# Side chains at the interface of a nanobody and a CBS domain protein

The target is a bacterial CBS domain-containing protein, and the sequence used may represent only one domain of it.

Target sequence: MGGYDAAAIRQLVEHSAAAGTLDRQNHEALAGALDLQTLTLGDLLPQGQHPVKVAPDADVEAVQNAAACSGHLRILVQPDHTPESVPGVVHVRDTLTMEPSAPIQPLIQQALTLPSTTPLHEALASMRRNSRQLAAVTQDNRFTGVVTLTDVLRGVLPRAA

The binder is a 121-residue nanobody (VHH).

Starting sequence: QVQLVESGGGSVQAGGSLRLSCAASGYANYIPFMAWFRQAPGKGDERVAVIRRYNGETNYADSVKGRFTISQDNAKNTVYLQMNSLKPEDTALYYCASLSIPPGRPLETNWGQGTQVTVSS

Structure prediction before any mutation:
């Protein structure tokens, strides 16, 4: 479980007030206006970046190269001509015993799909219930990116007492 | 770390218009929210406008509704504040703020240095 956003926000507020580097009104106003309890999956997606993917007719070598170049162990599978379709997923570990030219179709798993408006706590519950470490995010029924369970956990904040 | 740089401030007569820009750099692709604040002489800070970047949702202070518009250009990691029908009470230091969620790092709030807007009668 990665760093927790609630603790980080609280520490930043206390540090800034103690150090006198930020106007308390400015800090509290931003924090209040951006109630972190209302973050959704869309808020976790990077702006202007595209996920690493391969075509469905790719071979094992293509998946391994994509993983090596990106550092990602889960590689998305999506046709080039339908970039808004929900992708499949291939985990690189599933390729390790296969020939480099072998097709990847037997390895493709269906991605769990959640709307961008899904609150993070609901996304966490869904991912845990479905035993998924990765979810595809849609906006207006079109694929817009992926989130990991780690990303969602980082974004979940307990309400301050 | 995210850095925010404002521009577009200046002097204008009442009824005029100005357009402010706030350019984000650093982990700029991981900023779900950006906002404009202002601090008028002798007054506290006021949140002017907020944008939720992934879907474009906005929120405005009552004092500027209908006159100011926040917008974004995600390709440039820049948000804008179009200010129309300016009034002398809009005179203030305008600055932007962001909430960022960079990979492998805690949530961060970032503040720009600000750009002065002066509206004369």
């Amino acid at each position: 479980m990665g760093g927790y956003d609630a603790a980080a926000i609280r520490q930043l507020v206390e540090h800034s007030a103690a150090a006198g580097t930020l106007d308390r009104q400015n800090h509290e106003a931003l924090a209040g206006a951006l109630d972190l309890q209302t973050l959704t999956l869309g808020d976790l997606l990077p702006q202007g970046q595209h996920p690493v993917k391969v075509a469905p007719d790719a071979d094992v070598e293509a998946v391994q190269n994509a993983a090596a170049c990106s550092g990602h162990l889960r590689i998305l599978v999506q046709p080039d001509h339908t970039p808004e379709s929900v992708p499949g997923v291939v985990h690189v570990r599933d390729t390790l015993t296969m020939e480099p030219s072998a097709p990847i179709q037997p390895l493709i798993q269906q991605a769990l799909t959640l709307p961008s408006t899904t609150p993070l706590h609901e996304a966490l519950a869904s991912m845990r219930r479905n035993s998924r470490q990765l979810a595809a995010v849609t906006q207006d029924n079109r694929f817009t990116g992926v989130v990991t369970l780690t990303d969602v956990l980082r974004g979940v904040l307990p309400r301050a007492a | 770390q995210v850095q925010l740089v404002e521009s577009g401030g200046g002097s204008v007569q009442a009824g005029g218009s100005l357009r402010l820009s706030c350019a984000a750099s650093g982990y700029a692709n991981y900023i779900p929210f950006m906002a404009w604040f202002r601090q008028a002489p002798g007054k506290g800070d006021e949140r002017v406008a907020v944008i939720r970047r992934y879907n474009g949702e906005t929120n405005y202070a009552d004092s500027v509704k209908g006159r100011f518009t926040i917008s974004q250009d995600n390709a440039k990691n820049t948000v804008y504040l179009q200010m129309n029908s300016l009034k002398p009470e809009d005179t203030a230091l305008y600055y932007c703020a962001s909430l960022s969620i960079p990979p492998g790092r805690p949530l961060e709030t970032n503040w720009g240095q600000g750009t002065q807007v002066t509206v004369s009668s």

The site combines helices, loops and short pieces of strand, mainly target residues 20 to 49, with additions around S116, Q139 and V146 to R154. Numbering runs sequentially along each chain and follows no antibody scheme. All structures and changes in binding here come from computation, not from experiment.

Each design carries one or more substitutions in the nanobody and is compared with the reference, the best design up to that point.

## The three CDR loops

Q: What does P103T, in CDR3, do to the starting design?

A: Predicted affinity is lower. P103 only grazes target R154, and with threonine the complex cannot be modelled reliably. So light a contact explains little, though proline may help hold the loop's shape. The starting design remains the reference.

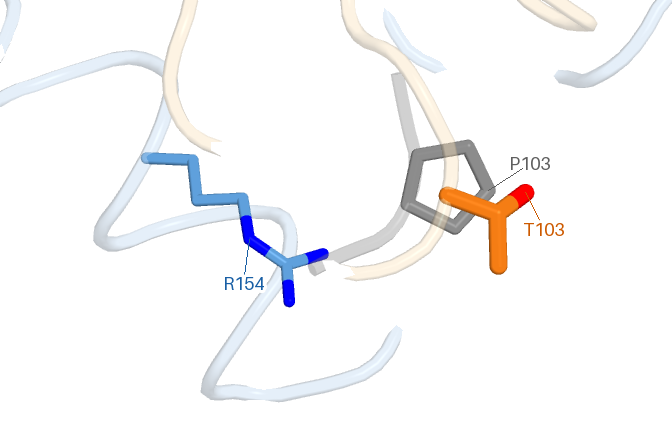
P103T beside target R154, with the old side chain in gray, the new one in orange and the target's residues in blue. Throughout, dashed lines are the polar contacts of just the one model drawn; only those that persist from model to model count as bonds in the text.

Q: How does N55H, in CDR2, fare?

A: It scores far below the reference and is dropped. N55 makes only a glancing contact with target Q139, and the histidine version has no dependable binding geometry. The ring may be too bulky here, but the contacts do not establish that.

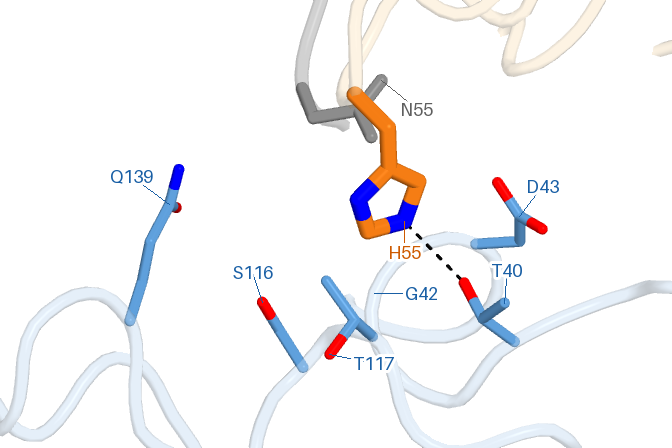
N55H with target T40, D43, S116 and Q139.

Q: What follows from P32V, in CDR1?

A: This substitution is expected to reduce affinity, so proline stays. P32 rests against target D43, whereas the valine design cannot be placed with confidence. A branched side chain may fit this spot poorly.

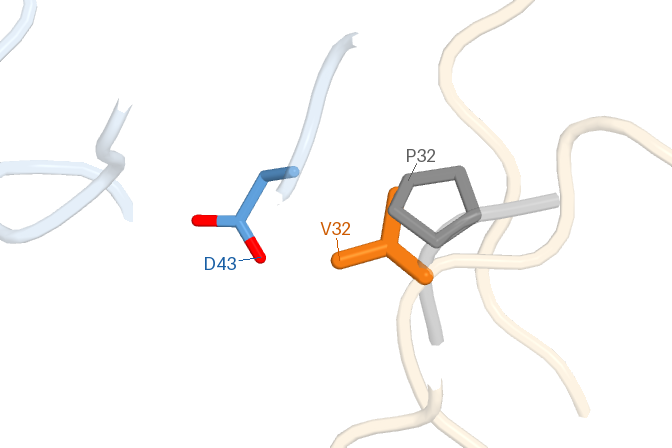
P32V next to target D43.

Q: And L107I, in CDR3?

A: Predicted affinity is higher, and this design becomes the reference. Neither leucine nor isoleucine touches the target consistently in this comparison, so the contacts leave the gain unexplained. An indirect effect on the loop's conformation is possible.

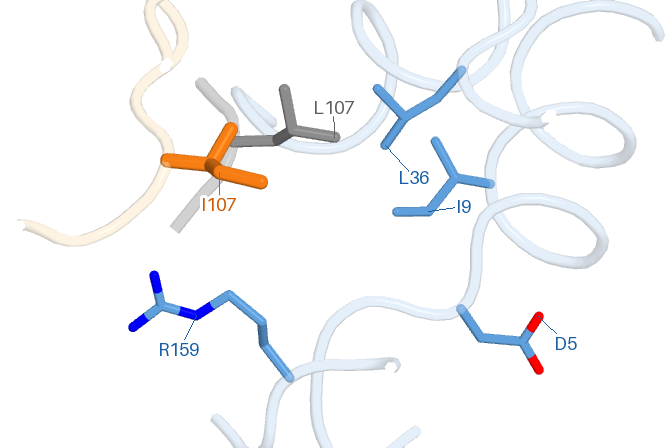
L107I with target D5, I9, L36 and R159.

Q: What happens with P32N?

A: The design scores far below the reference and is set aside. Proline's contact with target D43 gives way to an uncertain model of the complex. Asparagine and valine differ in polarity but both branch, which suggests that shape or room is the limitation.

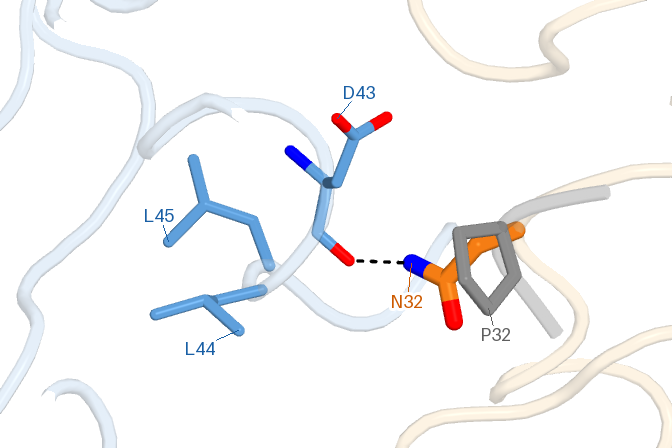
P32N near target D43, L44 and L45.

Q: How does Y54D, in CDR2, compare?

A: Predicted affinity is much lower, and tyrosine is retained. Y54 hydrogen-bonds to target T40 and the backbone of target S116, while lying against target G42, D43, S116 and Q139. No reliable arrangement emerges with aspartate, which probably cannot fill this space and would bring a negative charge close to target D43.

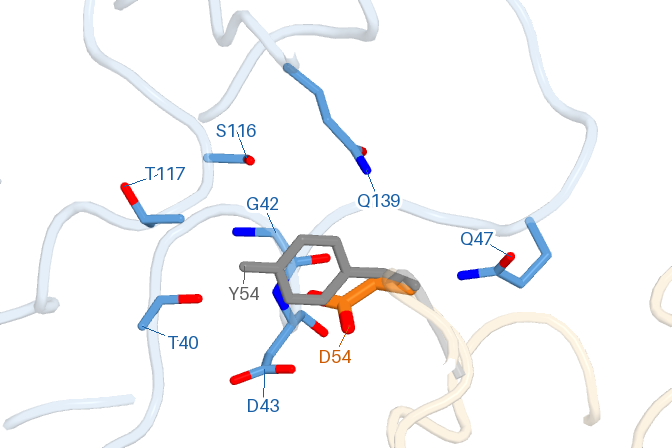
Y54D, with the variant laid onto the earlier design's pose, among target T40, D43, S116 and Q139.

## The face toward target L30, L34 and L39

Q: What does V50F/I101Y, spanning CDR2 and CDR3, do?

A: The pair scores below the reference, and neither change is adopted. F50 touches target L34 just as valine does, while position 101 leaves target L39 for target R154 and G155. Nanobody F33 also loses target D43, although nanobody N29 gains contact with target Q47. The added rings may crowd this face, but the blame cannot be assigned to either one.

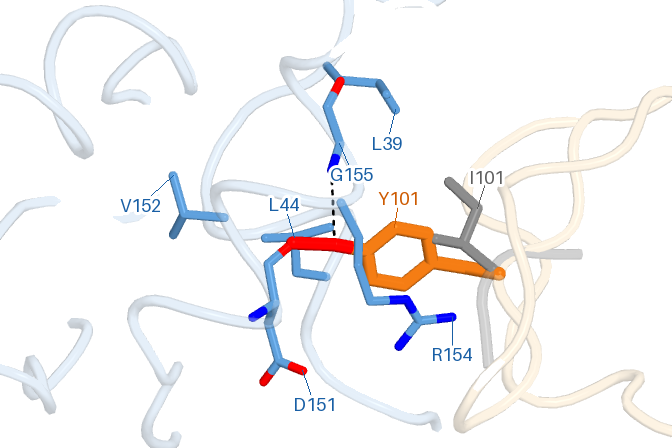
The I101Y substitution of V50F/I101Y, with target L39, L44, R154 and G155.

Q: What is the result of F33R, in CDR1?

A: Predicted affinity is lower, leaving the reference as it is. F33 lies against target L39 and D43. Arginine instead forms a salt bridge with target D43 and a hydrogen bond to the backbone of target L34, and the nanobody's framework residues F37 and D45 lose touch with target L22. The new polar bonds apparently do not make up for the lost nonpolar packing.

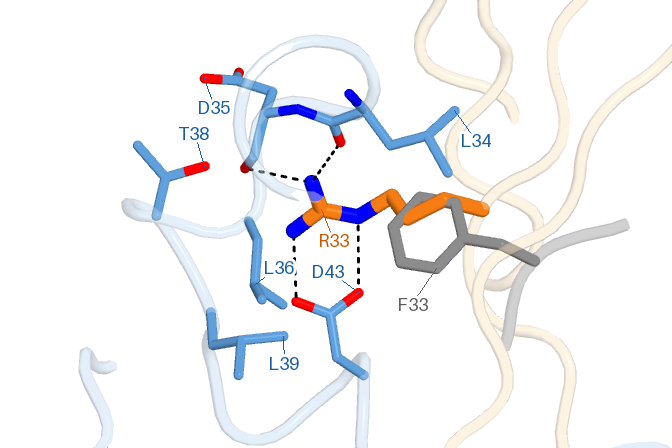
F33R with target L34, L39 and D43.

Q: Where does T109L, in CDR3, stand?

A: It is expected to reduce affinity and is not carried forward. T109 hydrogen-bonds to target H27 and touches both it and target L30. With leucine the nanobody shifts: position 109 meets target V13, L30 and L34, and the framework again loses target L22. A small polar residue may hold the orientation better than a larger hydrophobic one.

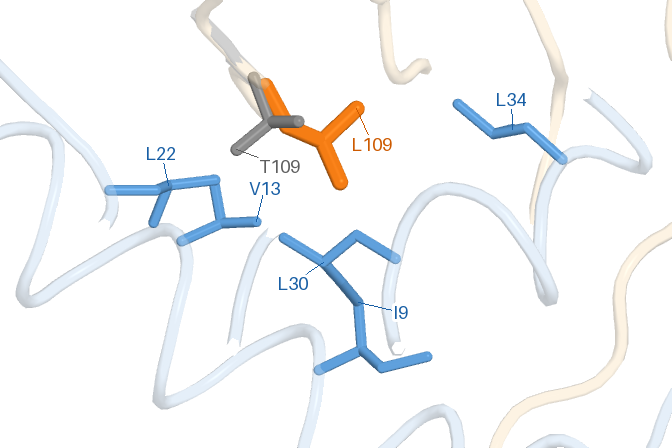
T109L, with the old binder laid onto the new pose, near target V13, L22, L30 and L34.

## The region around target D43, L44 and D151

Q: How does I101Y/P103R, both in CDR3, perform?

A: Predicted affinity is about the same, so the reference stands. Y101 keeps isoleucine's contact with target L39. Where P103 merely brushes target D151 and R154, arginine forms a salt bridge with D151. Meanwhile, nanobody F37 and D45 no longer lie against target L22, so gains and losses may cancel.

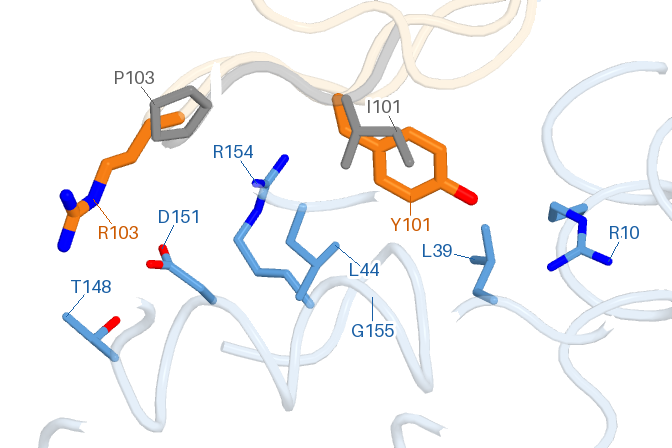
I101Y/P103R with target L39, L44, D151 and R154.

Q: What about Y54W?

A: It scores far below the reference and is discarded. In place of tyrosine's hydrogen bonds to target T40 and S116 and its surrounding contacts, there is no trustworthy model of the complex. Tryptophan is aromatic but larger and lacks the hydroxyl. Together with Y54D, this suggests that the site suits tyrosine's particular size and bonding.

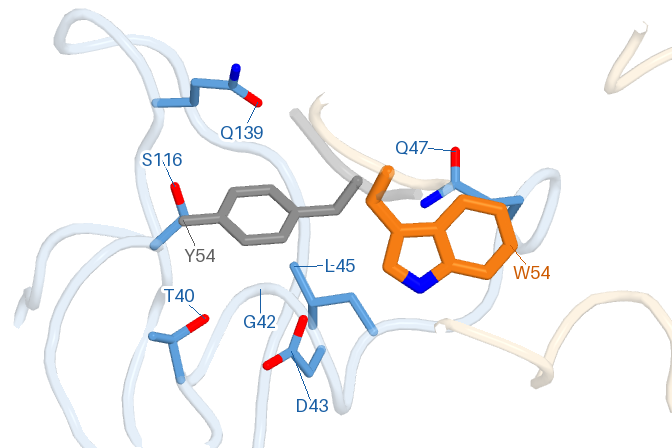
Y54W among target T40, G42, D43, S116 and Q139.

Q: What comes of P32A/P103R, in CDR1 and CDR3?

A: The pair is expected to enhance affinity and becomes the reference, joining L107I. A32 touches target D43 more lightly than proline does. R103 replaces proline's faint contacts with a salt bridge to target D151 and hydrogen bonds to the backbone of target L44 and V146. Hydrogen bonds from nanobody Y30, D45 and P102 to target Q49, L22 and R154, respectively, are lost. The smaller alanine may let the arginine settle in, but this comparison cannot divide the credit.

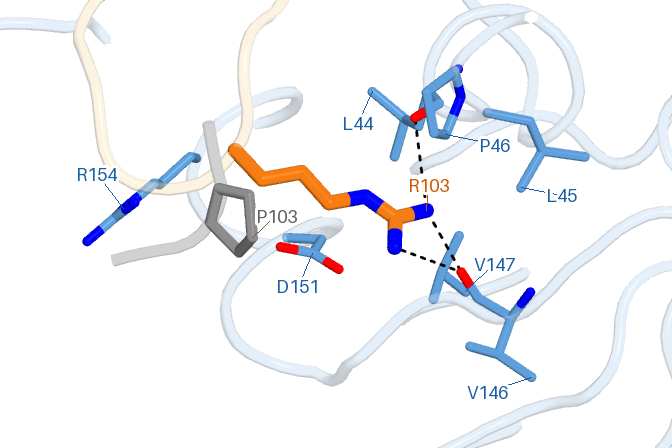
The P103R substitution of P32A/P103R, with target L44, V146, D151 and R154.

Q: What does I101Y do on its own in this background?

A: Predicted affinity is higher, making this the new reference. I101 touches target L39, D43 and L44, while tyrosine keeps only the leucines, a suitable surface for an aromatic ring. In the nanobody framework, D45 regains its hydrogen bond to the backbone of target L22 and forms a salt bridge with target R24, which nanobody Y95 also hydrogen-bonds. The gain may therefore reflect better seating of the whole nanobody.

This design differs from the earlier I101Y/P103R design only by P32A. Since that one merely matches an older reference, alanine appears to help in this combination.

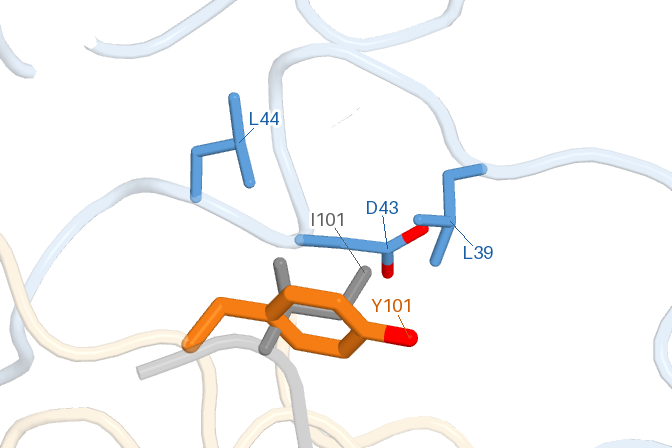
I101Y with target L39, D43 and L44.

## Along the target from L34 to P46

Q: What is the effect of F33H?

A: It scores below the reference, so phenylalanine stays. F33 now spans target L36, L39 and D43, but histidine reaches only L36. Nanobody L99 also moves from target L30 and A31 to L34. As with arginine, a more polar side chain seems less suited to this leucine-rich patch.

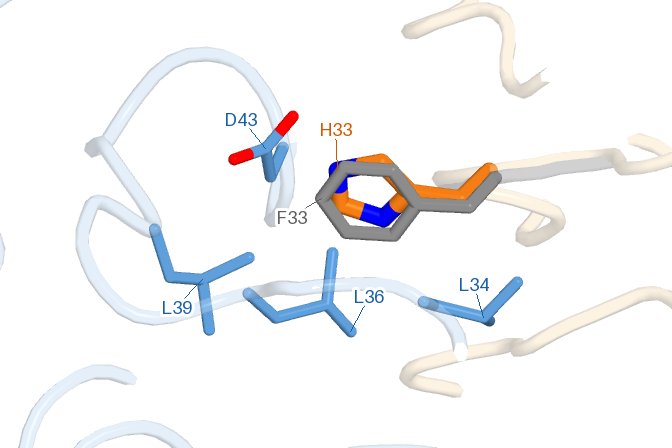
F33H with target L34, L36, L39 and D43.

Q: How does R103Q compare?

A: Predicted affinity is essentially unchanged, and arginine is kept. Glutamine loses the salt bridge but still touches target D151 and hydrogen-bonds to the backbone of target L44 and V146. Nanobody G104 gains a backbone hydrogen bond to target D151, while nanobody D45 loses target L22. Reach and hydrogen bonding may matter more than charge, which would also fit the poor result with the short threonine.

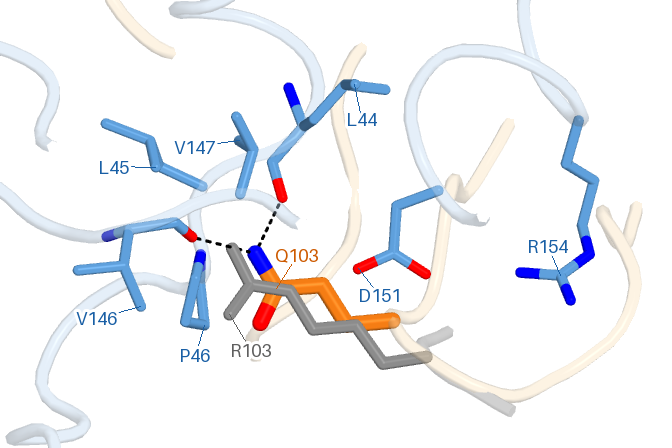
R103Q with target L44, V146 and D151.

Q: What does Y30F, in CDR1, do?

A: It scores level with the reference and is not adopted. Either ring lies against target P46. The hydroxyl seems dispensable here, consistent with its hydrogen bond to target Q49 already being absent in the reference.

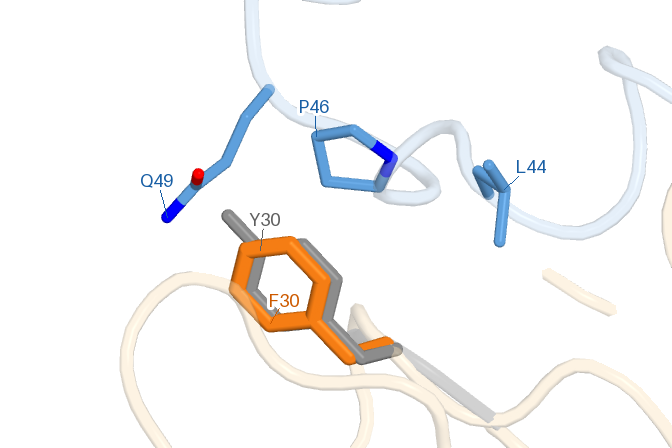
Y30F near target L44, P46 and Q49.

Q: What happens with V50A, in CDR2?

A: Little change in affinity is expected, and valine remains. Alanine still touches target L34, as nanobody F33 now does too. Nanobody R47 and N59 gain hydrogen bonds to the backbone of target A33 and to target D35, respectively, while nanobody D45 loses its bond to target L22. Neighbours may compensate for the smaller side chain.

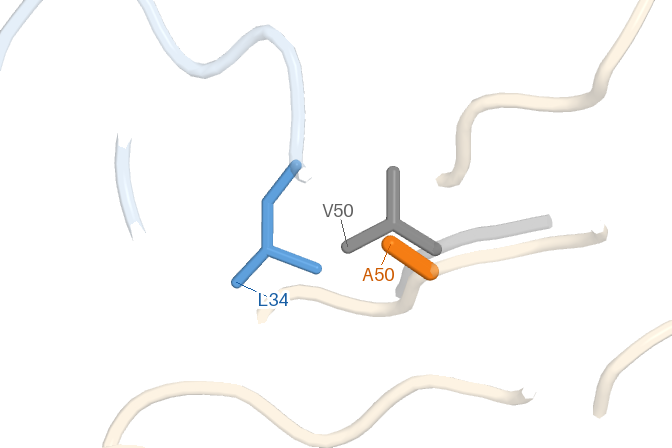
V50A beside target L34.

## The interface as a whole

The best design overall carries P32A/I101Y/P103R/L107I. It scores far above the starting design, and its predicted interface is moderately confident.

Final sequence: QVQLVESGGGSVQAGGSLRLSCAASGYANYIAFMAWFRQAPGKGDERVAVIRRYNGETNYADSVKGRFTISQDNAKNTVYLQMNSLKPEDTALYYCASLSYPRGRPIETNWGQGTQVTVSS

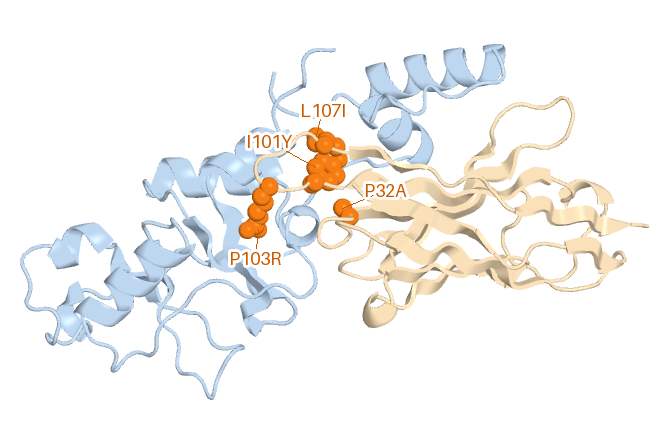
The whole final complex, with the target in pale blue, the nanobody in pale orange and the side chains that differ from the start as orange spheres.

The predictions favor tyrosine at nanobody position 54, bonded to target T40 and S116, and nonpolar packing from nanobody F33 and Y101 over target L36, L39 and L44. At position 103, they favor a long hydrogen-bond donor, arginine or glutamine, that reaches the target backbone at L44 and V146. Alanine at 32 suits this combination, threonine at 109 outscores leucine, and isoleucine at 107 is preferred for unclear reasons. Either tyrosine or phenylalanine serves at 30, and either valine or alanine at 50.

The final model also includes a salt bridge from nanobody R52 to target D43, and framework contacts from nanobody F37, D45, Y95 and W111 around target L22 to L34, though no design varies these positions.

The predictions disfavor aspartate or tryptophan at 54, histidine at 55, valine or asparagine at 32, arginine or histidine at 33, threonine at 103, and the V50F/I101Y pair. A new salt bridge does not by itself ensure higher predicted affinity, and a substitution's value can depend on those that accompany it.